The target was a bacterial CENP-V/GFA domain-containing protein.

Target sequence: MTEPNVRTGGCLCGAVRFSVPLDALHFSACHCAMCRRWGGGPMLAVDATAPVTWQGEDAIGRYRSSERAERCFCKHCGTSLFYYSIKKGQTVLNLGAFDDQDDFTMESQIFIDEKPPGYSFANETPTLTAADVYALYAADPS

Starting nanobody, numbered sequentially along the chain: QVQLVESGGGLVQAGGSLRLSCAASGSIAGFLMAGWYRQAPGKQRELVAAIFRRGRTDYADSVKGRFTLSRDNAKNTVYLQMNSLKPEDTAVYYCNVFLNGRYWGQGTQVTVSS

Here is the predicted structure of the unmutated complex.
Amino acid sequence: MTEPNVRTGGCLCGAVRFSVPLDALHFSACHCAMCRRWGGGPMLAVDATAPVTWQGEDAIGRYRSSERAERCFCKHCGTSLFYYSIKKGQTVLNLGAFDDQDDFTMESQIFIDEKPPGYSFANETPTLTAADVYALYAADPS
Amino acid sequence: QVQLVESGGGLVQAGGSLRLSCAASGSIAGFLMAGWYRQAPGKQRELVAAIFRRGRTDYADSVKGRFTLSRDNAKNTVYLQMNSLKPEDTAVYYCNVFLNGRYWGQGTQVTVSS
Repeated sequence: MTEPNVRTGGCLCGAVRFSVPLDALHFSACHCAMCRRWGGGPMLAVDATAPVTWQGEDAIGRYRSSERAERCFCKHCGTSLFYYSIKKGQTVLNLGAFDDQDDFTMESQIFIDEKPPGYSFANETPTLTAADVYALYAADPS
Repeated sequence: QVQLVESGGGLVQAGGSLRLSCAASGSIAGFLMAGWYRQAPGKQRELVAAIFRRGRTDYADSVKGRFTLSRDNAKNTVYLQMNSLKPEDTAVYYCNVFLNGRYWGQGTQVTVSS
């Protein structure tokens, strides 16, 4: 029997805080163009497998980046906090927003075919193309 | 160096079942990802099912509830159980394993007649 790991985090200024139980401490790197434009690099994405508990929710800014998604940030300090899938009701947290990141492991890289050639992660991970992601998730990748 | 050999393809009527096997020439116990892709005539190869090192399994929406991916580490084999087959499942099916690089099998034809 495994207890979930409750992990905490927040924005740079402290106006937004969160806690979330996680079944596993892993993340994906998303190389899609929208993630790179939004965060200045690949999104290191942690799927919330349970409801997130928020403090300072009124300080969360939301940008409707597509029909299916919002990109959410602190209105005061600009910290990119999470991606929200409207269709799935799924929160995907930025790894960098967690207080303690050391126990997380990169499990995969997605949208590898959209990655600019000028960088690569040294980690050995599986890679999935945009087409692979669309096949698995019925085309809600943005 | 690992070689992958698929078997279990063939002709089957709609509603039928097939079990694909992918035998590896060496240990795949250290895989980072293992799974199956398929390619229908005139289409791009698409991911059908994958299992990751930490146990996460993902299935394409088109096969969820019908296909089951499994592995037998003692036999160095990955399986795809395909139930309730439809003509749309007709394709060449490829085993894929990610270890210290990506490895592909030769493919096995699955044909589902109406």

All structures and binding outcomes here were computed predictions, with no experiment behind them.

## Trial 1: D58→W

The binder's D58, in CDR2, lay against the target's L136 and hydrogen-bonded to its Y137. Carrying D58→W, the binder was impaired in predicted binding, and the starting design remained the incumbent, or best design so far. The variant could not be placed on the target with confidence. Tryptophan is much larger than aspartate and may not have fitted beside the helix bearing L136.

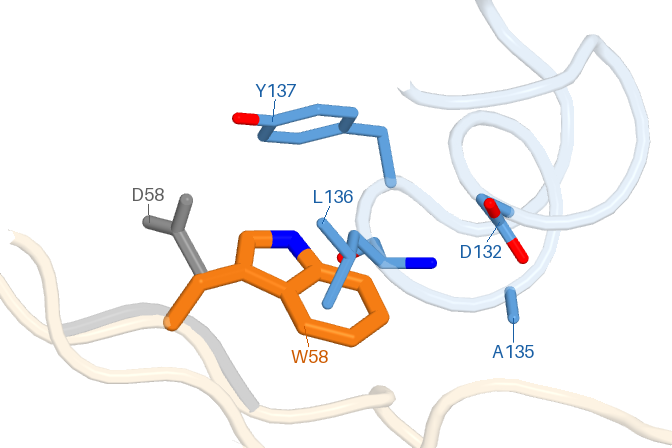
D58→W laid onto the earlier design's pose, with the old side chain gray, the new one orange and target residues D132, A135, L136 and Y137 blue. In every panel, a dashed line is a polar contact in that particular model; the discussion ignores those that don't recur across predictions.

## Trial 2: R54→Y

The binder's R54, in CDR2, only grazed the target's H26, T105 and E107. In silico, the R54→Y variant's affinity declined relative to the incumbent, which was retained. No reliable binding geometry emerged. The change removed a positive charge near an acidic residue, but such faint contacts did not explain the loss.

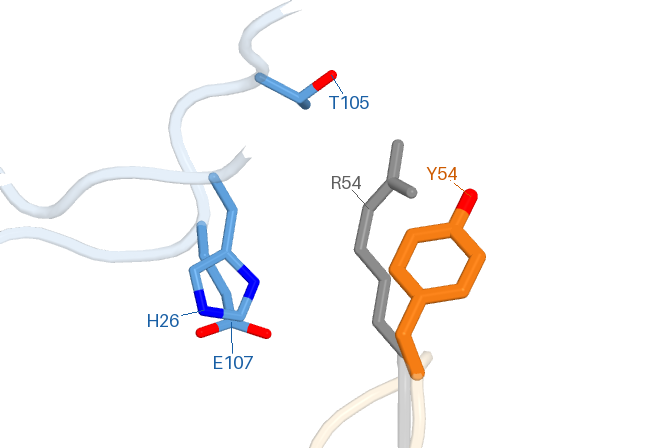
R54→Y laid onto the earlier design's pose, with target residues H26, T105 and E107.

## Trial 3: G30→D

The binder's G30, in CDR1, had no consistent contact with the target. G30→D was flagged as a predicted affinity gain, and the variant became the incumbent. D30 made no lasting contact either, so the interface offered no explanation. Replacing glycine restricts the backbone, and an indirect effect on the loop was one possibility.

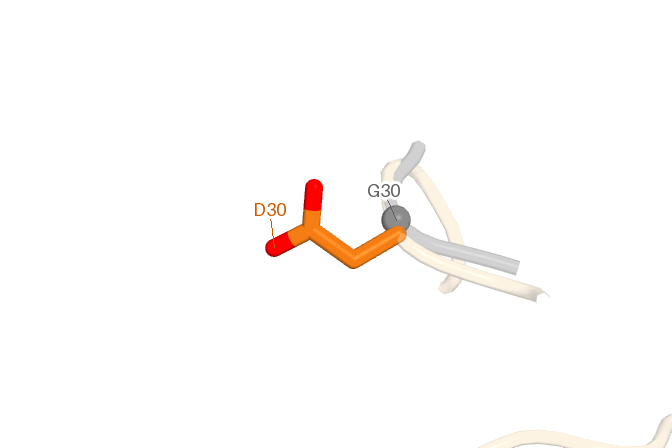
G30→D, with no target residue near enough to be drawn.

## Trial 4: N100→K

The binder's N100, in CDR3, brushed the target's E124. In comparison to the incumbent, the binder carrying N100→K showed essentially no change in predicted affinity, and N100 stayed. Lysine can pair with glutamate, but K100 remained at the fringe of E124 and formed no salt bridge. Elsewhere, the binder's F52 gained contact with the target's S108. Opposite charges that hardly met apparently offered little.

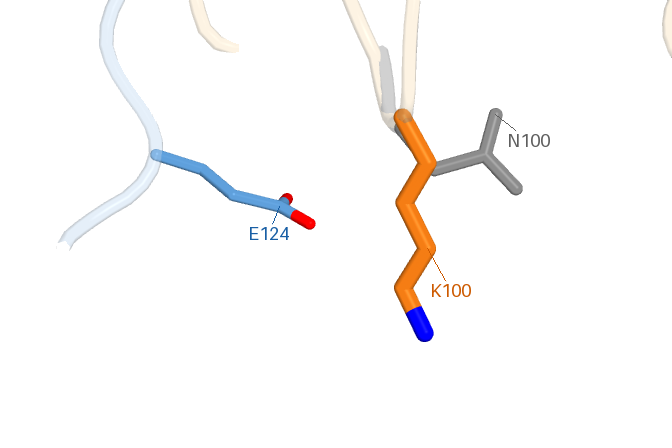
N100→K beside target residue E124.

## Trial 5: R102→Y

The binder's R102, in CDR3, hydrogen-bonded to the backbone of the target's T127. The R102→Y variant looked, in the prediction, like a much worse binder than the incumbent and was discarded. Its position on the target was uncertain. Arginine carries hydrogen-bond donors at the end of a long, flexible chain, and a rigid ring probably could not meet the target's backbone in the same way.

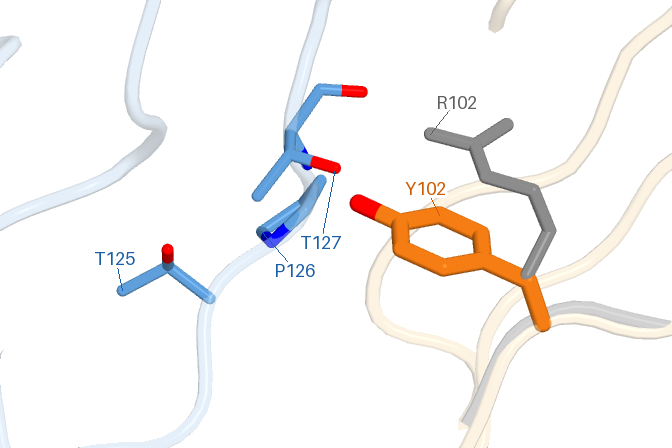
R102→Y laid onto the earlier design's pose, with target residues T125, P126 and T127.

## Trial 6: F52→L

The binder's F52, in CDR2, rested against the target's E107 and P126. Under F52→L, predicted affinity moved sharply downward, so F52 was retained. The variant had no dependable placement on the target. Leucine preserved the hydrophobic character, which suggested that size and shape also mattered: a broad aromatic face can cover a proline ring in a way that a branched chain cannot.

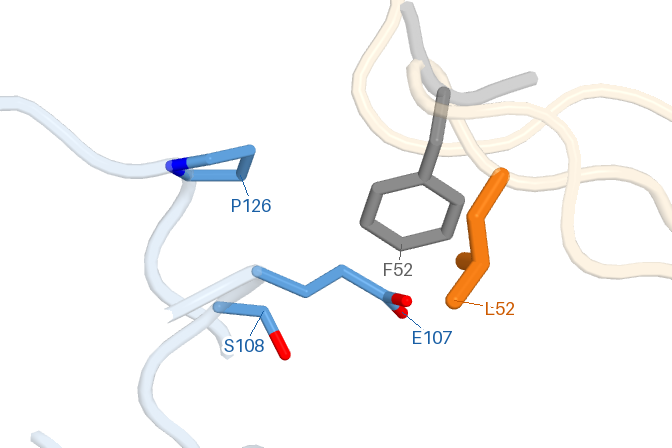
F52→L with target residues E107, S108 and P126.

## Trial 7: L32→D

The binder's L32, in CDR1, lay along the target's loop residues E124, T125 and P126. Carrying L32→D, the binder was improved in predicted binding and became the incumbent, now holding both D30 and D32. The shorter side chain kept contact only with P126, and the binder's D58 lost its hydrogen bond to the target's Y137. These lost contacts did not account for a gain, although they suggested that leucine's wider coverage of the loop had been dispensable.

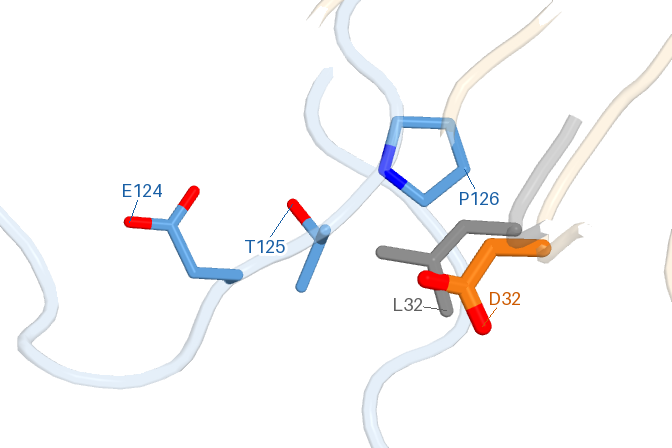
L32→D with target residues E124, T125 and P126.

## Trial 8: D58→L

In this incumbent, the binder's D58 still touched the target's L136 but no longer bonded to Y137. The D58→L variant's computed affinity improved over the incumbent, and the change was carried forward. L58 also sat against L136. Covering a charged group with a hydrophobic surface costs it favorable interactions with water, so leucine was probably the better partner. Unlike the tryptophan tried earlier, it supplied a nonpolar surface with little added bulk.

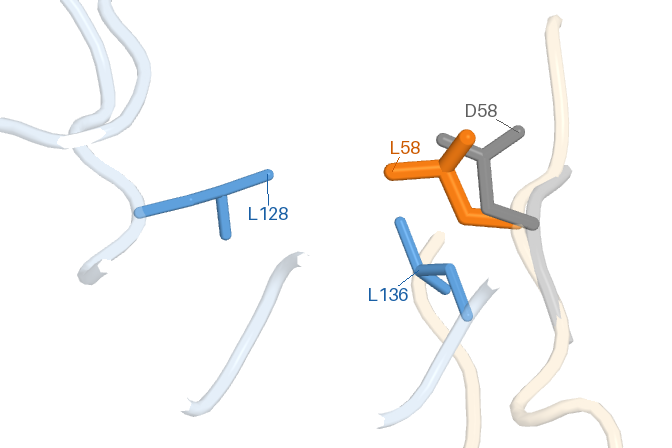
D58→L with target residues L128 and L136.

## Trial 9: Y59→L

The binder's Y59, in CDR2, made only glancing contact with the target's L136. Y59→L was flagged as about neutral for predicted affinity and was not adopted. L59 was just as peripheral, while the binder's R102 gained a hydrogen bond to the target's T127. The substitution that had helped one position earlier did little here, probably because this side chain scarcely reached the target.

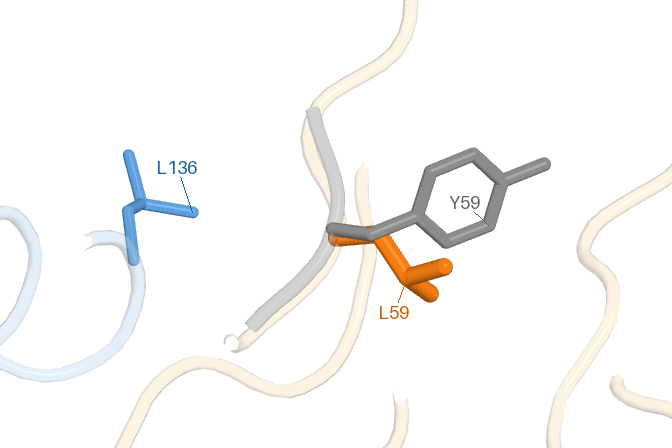
Y59→L beside target residue L136.

## Trial 10: L58→Q

The binder's L58 was in contact with the target's L136. In comparison to the incumbent, the binder carrying L58→Q showed a loss of predicted affinity, and leucine stayed. Q58 kept the L136 contact and hydrogen-bonded to the target's Y137, and the binder's R102 gained a bond to the target's T127. However, the binder's R54, which in the incumbent touched the target's E107 and formed a salt bridge with it, lost both interactions. The added hydrogen bonds apparently did not compensate for this loss and for a polar amide beside L136.

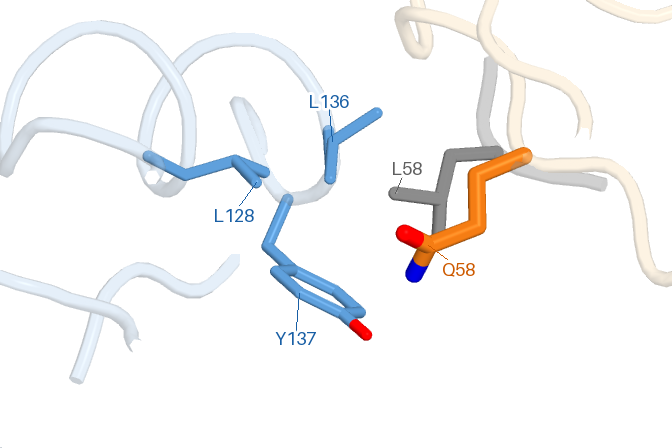
L58→Q with target residues L128, L136 and Y137.

## Trial 11: R102→P

The binder's R102 still formed its hydrogen bond to the backbone of the target's T127. The R102→P variant looked like a worse binder than the incumbent in the model and was set aside. P102 had no persistent target contact, although the binder's F98 gained one with the target's E124. Proline has no hydrogen-bond donor and also constrains the loop. Together with the tyrosine result, this suggested that arginine's reach to the target's backbone was worth preserving.

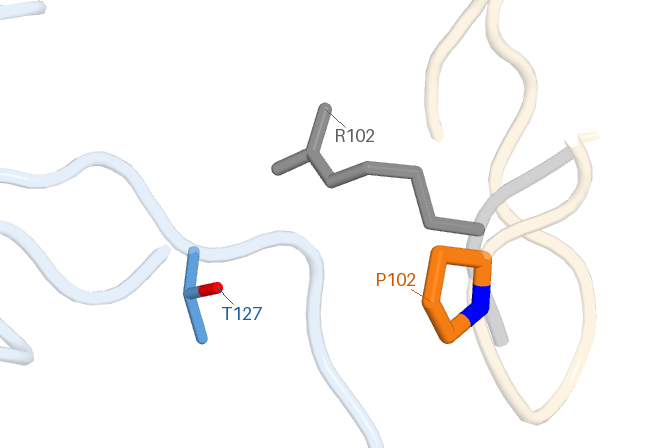
R102→P beside target residue T127.

## Trial 12: R54→Y

The binder's R54 was now more closely engaged than in trial 2. It touched the target's A24, H26 and E107, with a hydrogen bond to H26 and a salt bridge to E107. Under R54→Y, predicted affinity hardly moved, and the incumbent stood. Y54 retained only contact with H26, so arginine's polar interactions seemed to bring little net benefit. The same change had been unfavorable in the starting design, indicating that its effect depended on the rest of the binder.

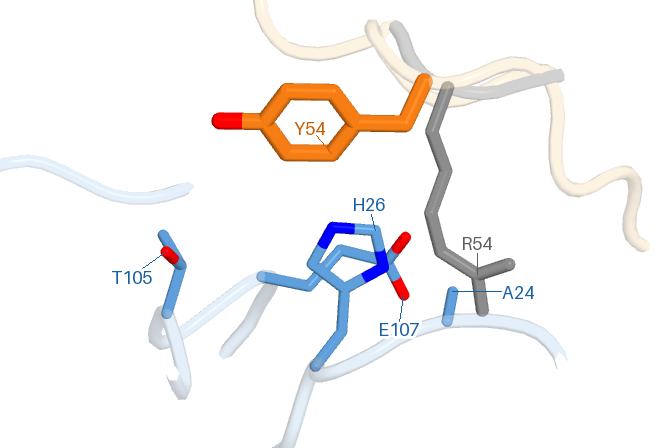
R54→Y with target residues A24, H26, T105 and E107.

## Trial 13: F52→H

The binder's F52 now lay against the target's S108 as well as E107 and P126. Carrying F52→H, the binder was severely impaired in predicted binding, and the change was rejected. No trustworthy arrangement of the complex was found. Histidine is flat and aromatic, but it is smaller and more polar than phenylalanine. Taken with the leucine result, this pointed to a need for a large, mostly nonpolar ring.

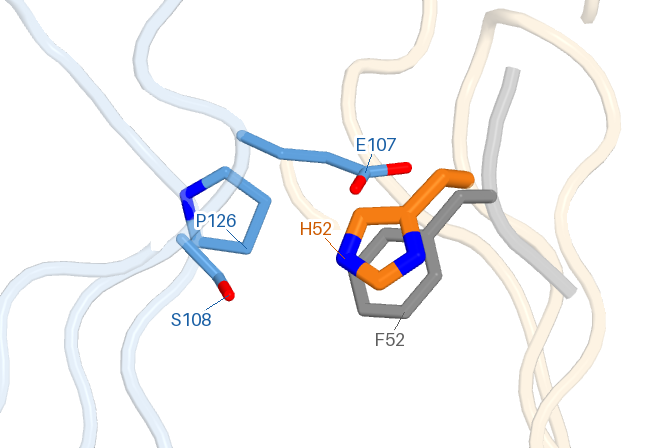
F52→H with target residues E107, S108 and P126.

## Trial 14: L58→F

The binder's L58 provided a nonpolar contact with the target's L136. In silico, the L58→F variant's affinity fell far below that of the incumbent, which was kept. F58 still touched L136, and the binder's R56 gained a salt bridge to the target's D47, but the binder's R54 lost its contact and salt bridge with the target's E107. The larger ring may have shifted how CDR2 sat on the target. As with tryptophan, hydrophobicity did not appear to make up for excess bulk.

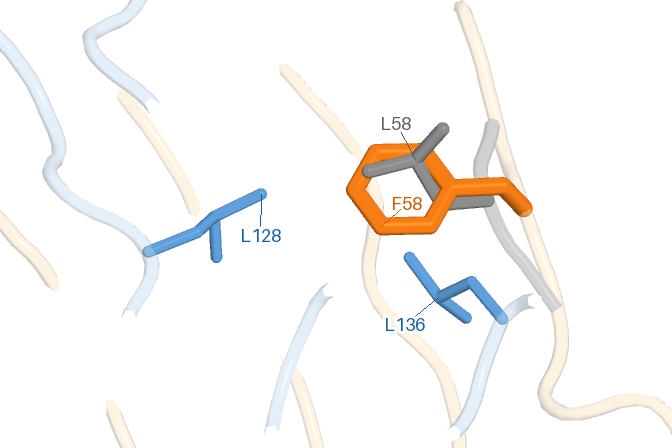
L58→F with target residues L128 and L136.

## Trial 15: L58→K

The starting point was again the binder's L58 against the target's L136. L58→K was flagged as a large predicted affinity loss and was not carried forward. K58 touched L136 and Y137 and hydrogen-bonded to the latter. The binder's R56 gained a hydrogen bond to the target's H26 and a salt bridge to its D47, while the binder's R54 lost its hold on H26 and its close contact with E107. A long, charged side chain probably suited this hydrophobic spot poorly and disturbed its neighbors. As with glutamine, bonding to Y137 was not enough.

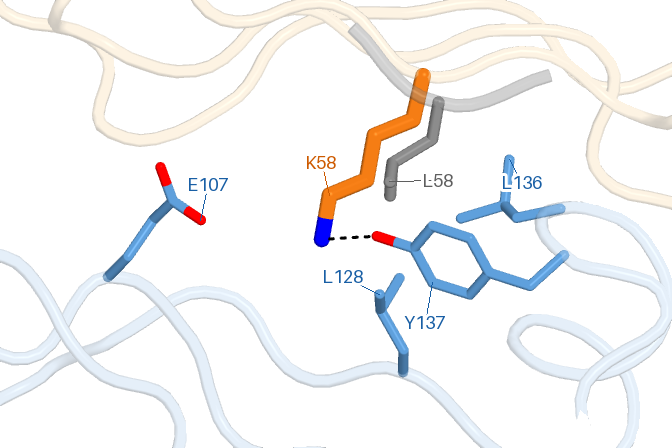
L58→K with target residues E107, L128, L136 and Y137.

## Trial 16: F98→E

The binder's F98, in CDR3, covered the target's T125 and P126. In comparison to the incumbent, the binder carrying F98→E showed a large loss of predicted affinity, so F98 remained. E98 touched P126 and hydrogen-bonded to the backbone of the target's T127, but the T125 contact disappeared, as did that between the binder's D61 and the target's A138. One new hydrogen bond was probably poor compensation for replacing an aromatic surface with a charge that is costly to bury.

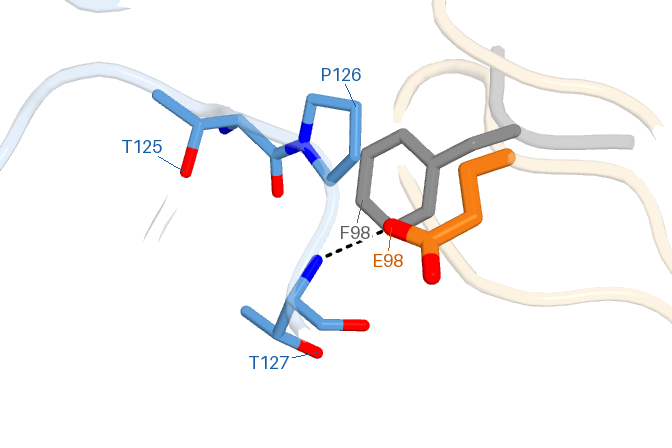
F98→E with target residues T125, P126 and T127.

## Trial 17: R54→H

The binder's R54 spanned the target's A24, H26 and E107, hydrogen-bonding to H26 and pairing with the charge of E107. As modelled, the R54→H variant looked like neither a better nor a worse binder than the incumbent, which stayed in place. H54 touched H26 and E107, with a hydrogen bond to E107 in place of the salt bridge. Like tyrosine in trial 12, it suggested that this position did not need a positive charge in the improved binder.

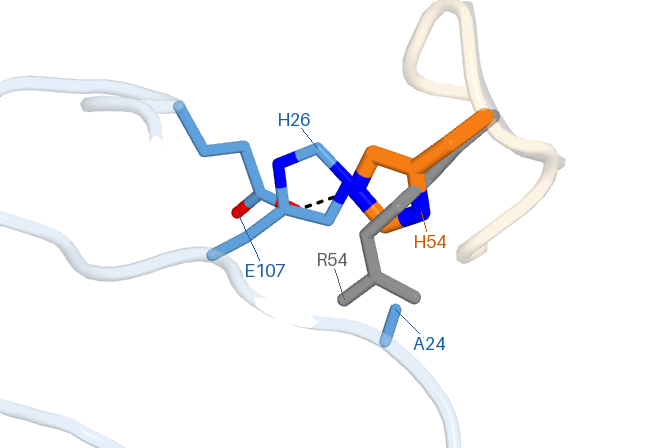
R54→H with target residues A24, H26 and E107.

## Trial 18: F52→Y

The ring of the binder's F52 sat against the target's E107, S108 and P126. Under F52→Y, predicted affinity stayed about level, and the incumbent was retained. Y52 preserved these contacts and added a hydrogen bond to S108. Unlike leucine and histidine, tyrosine kept the six-membered aromatic ring, which was probably the essential feature. Its hydroxyl may simply have exchanged a bond to water for one to the target.

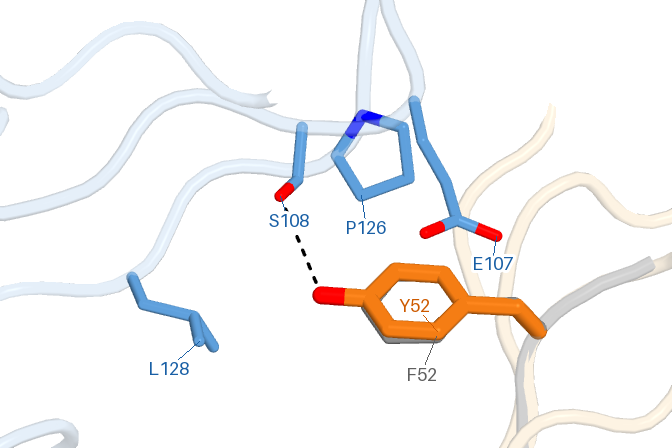
F52→Y with target residues E107, S108, P126 and L128.

## The final design

The best design overall came from trial 8 and carried G30→D, L32→D and D58→L. Its predicted binding was far better than that of the starting nanobody, although confidence in the modelled interface was only moderate.

Final sequence: QVQLVESGGGLVQAGGSLRLSCAASGSIADFDMAGWYRQAPGKQRELVAAIFRRGRTLYADSVKGRFTLSRDNAKNTVYLQMNSLKPEDTAVYYCNVFLNGRYWGQGTQVTVSS

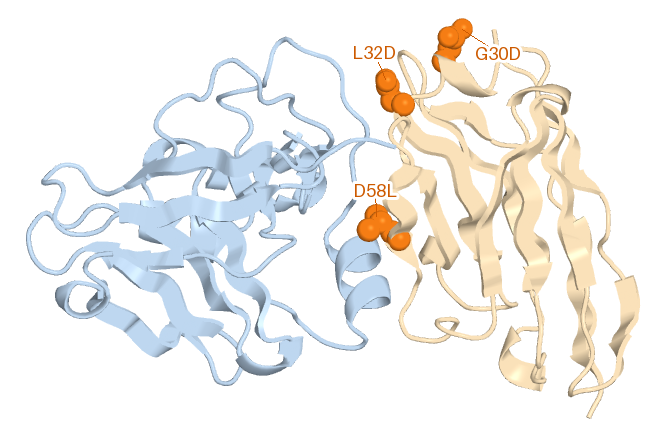
The whole final complex, with the target pale blue, the binder pale orange and the side chains that differ from the start as orange spheres.

## What the predictions favored

The predictions favored aromatic side chains around the target's P126. Binder position 52 needed phenylalanine or tyrosine, and position 98 did far better with phenylalanine than with glutamate. At position 102, arginine bonded to the backbone of the target's T127 and outperformed both tyrosine and proline. Aspartate was preferred at CDR1 positions 30 and 32, for reasons the contacts did not reveal.

Against the target's L136, the predictions favored a medium-sized aliphatic side chain, leucine, at binder position 58. The binder's Y37, L47, A60 and D61 also met the target from D132 to A138, its M33 touched the target's P126 and L128, and its R56 formed a salt bridge with the target's E107, but none of these was varied. Binder positions 59 and 100 tolerated the changes tried, as did position 54 in the improved design.

The changes to avoid were large rings and polar or charged groups at binder position 58, smaller side chains at 52, an acid at 98 and loss of arginine at 102. Added hydrogen bonds did not rescue a poorly matched side chain, and the predictions favored fitting the shape and nonpolar character of the surfaces around the target's P126 and L136.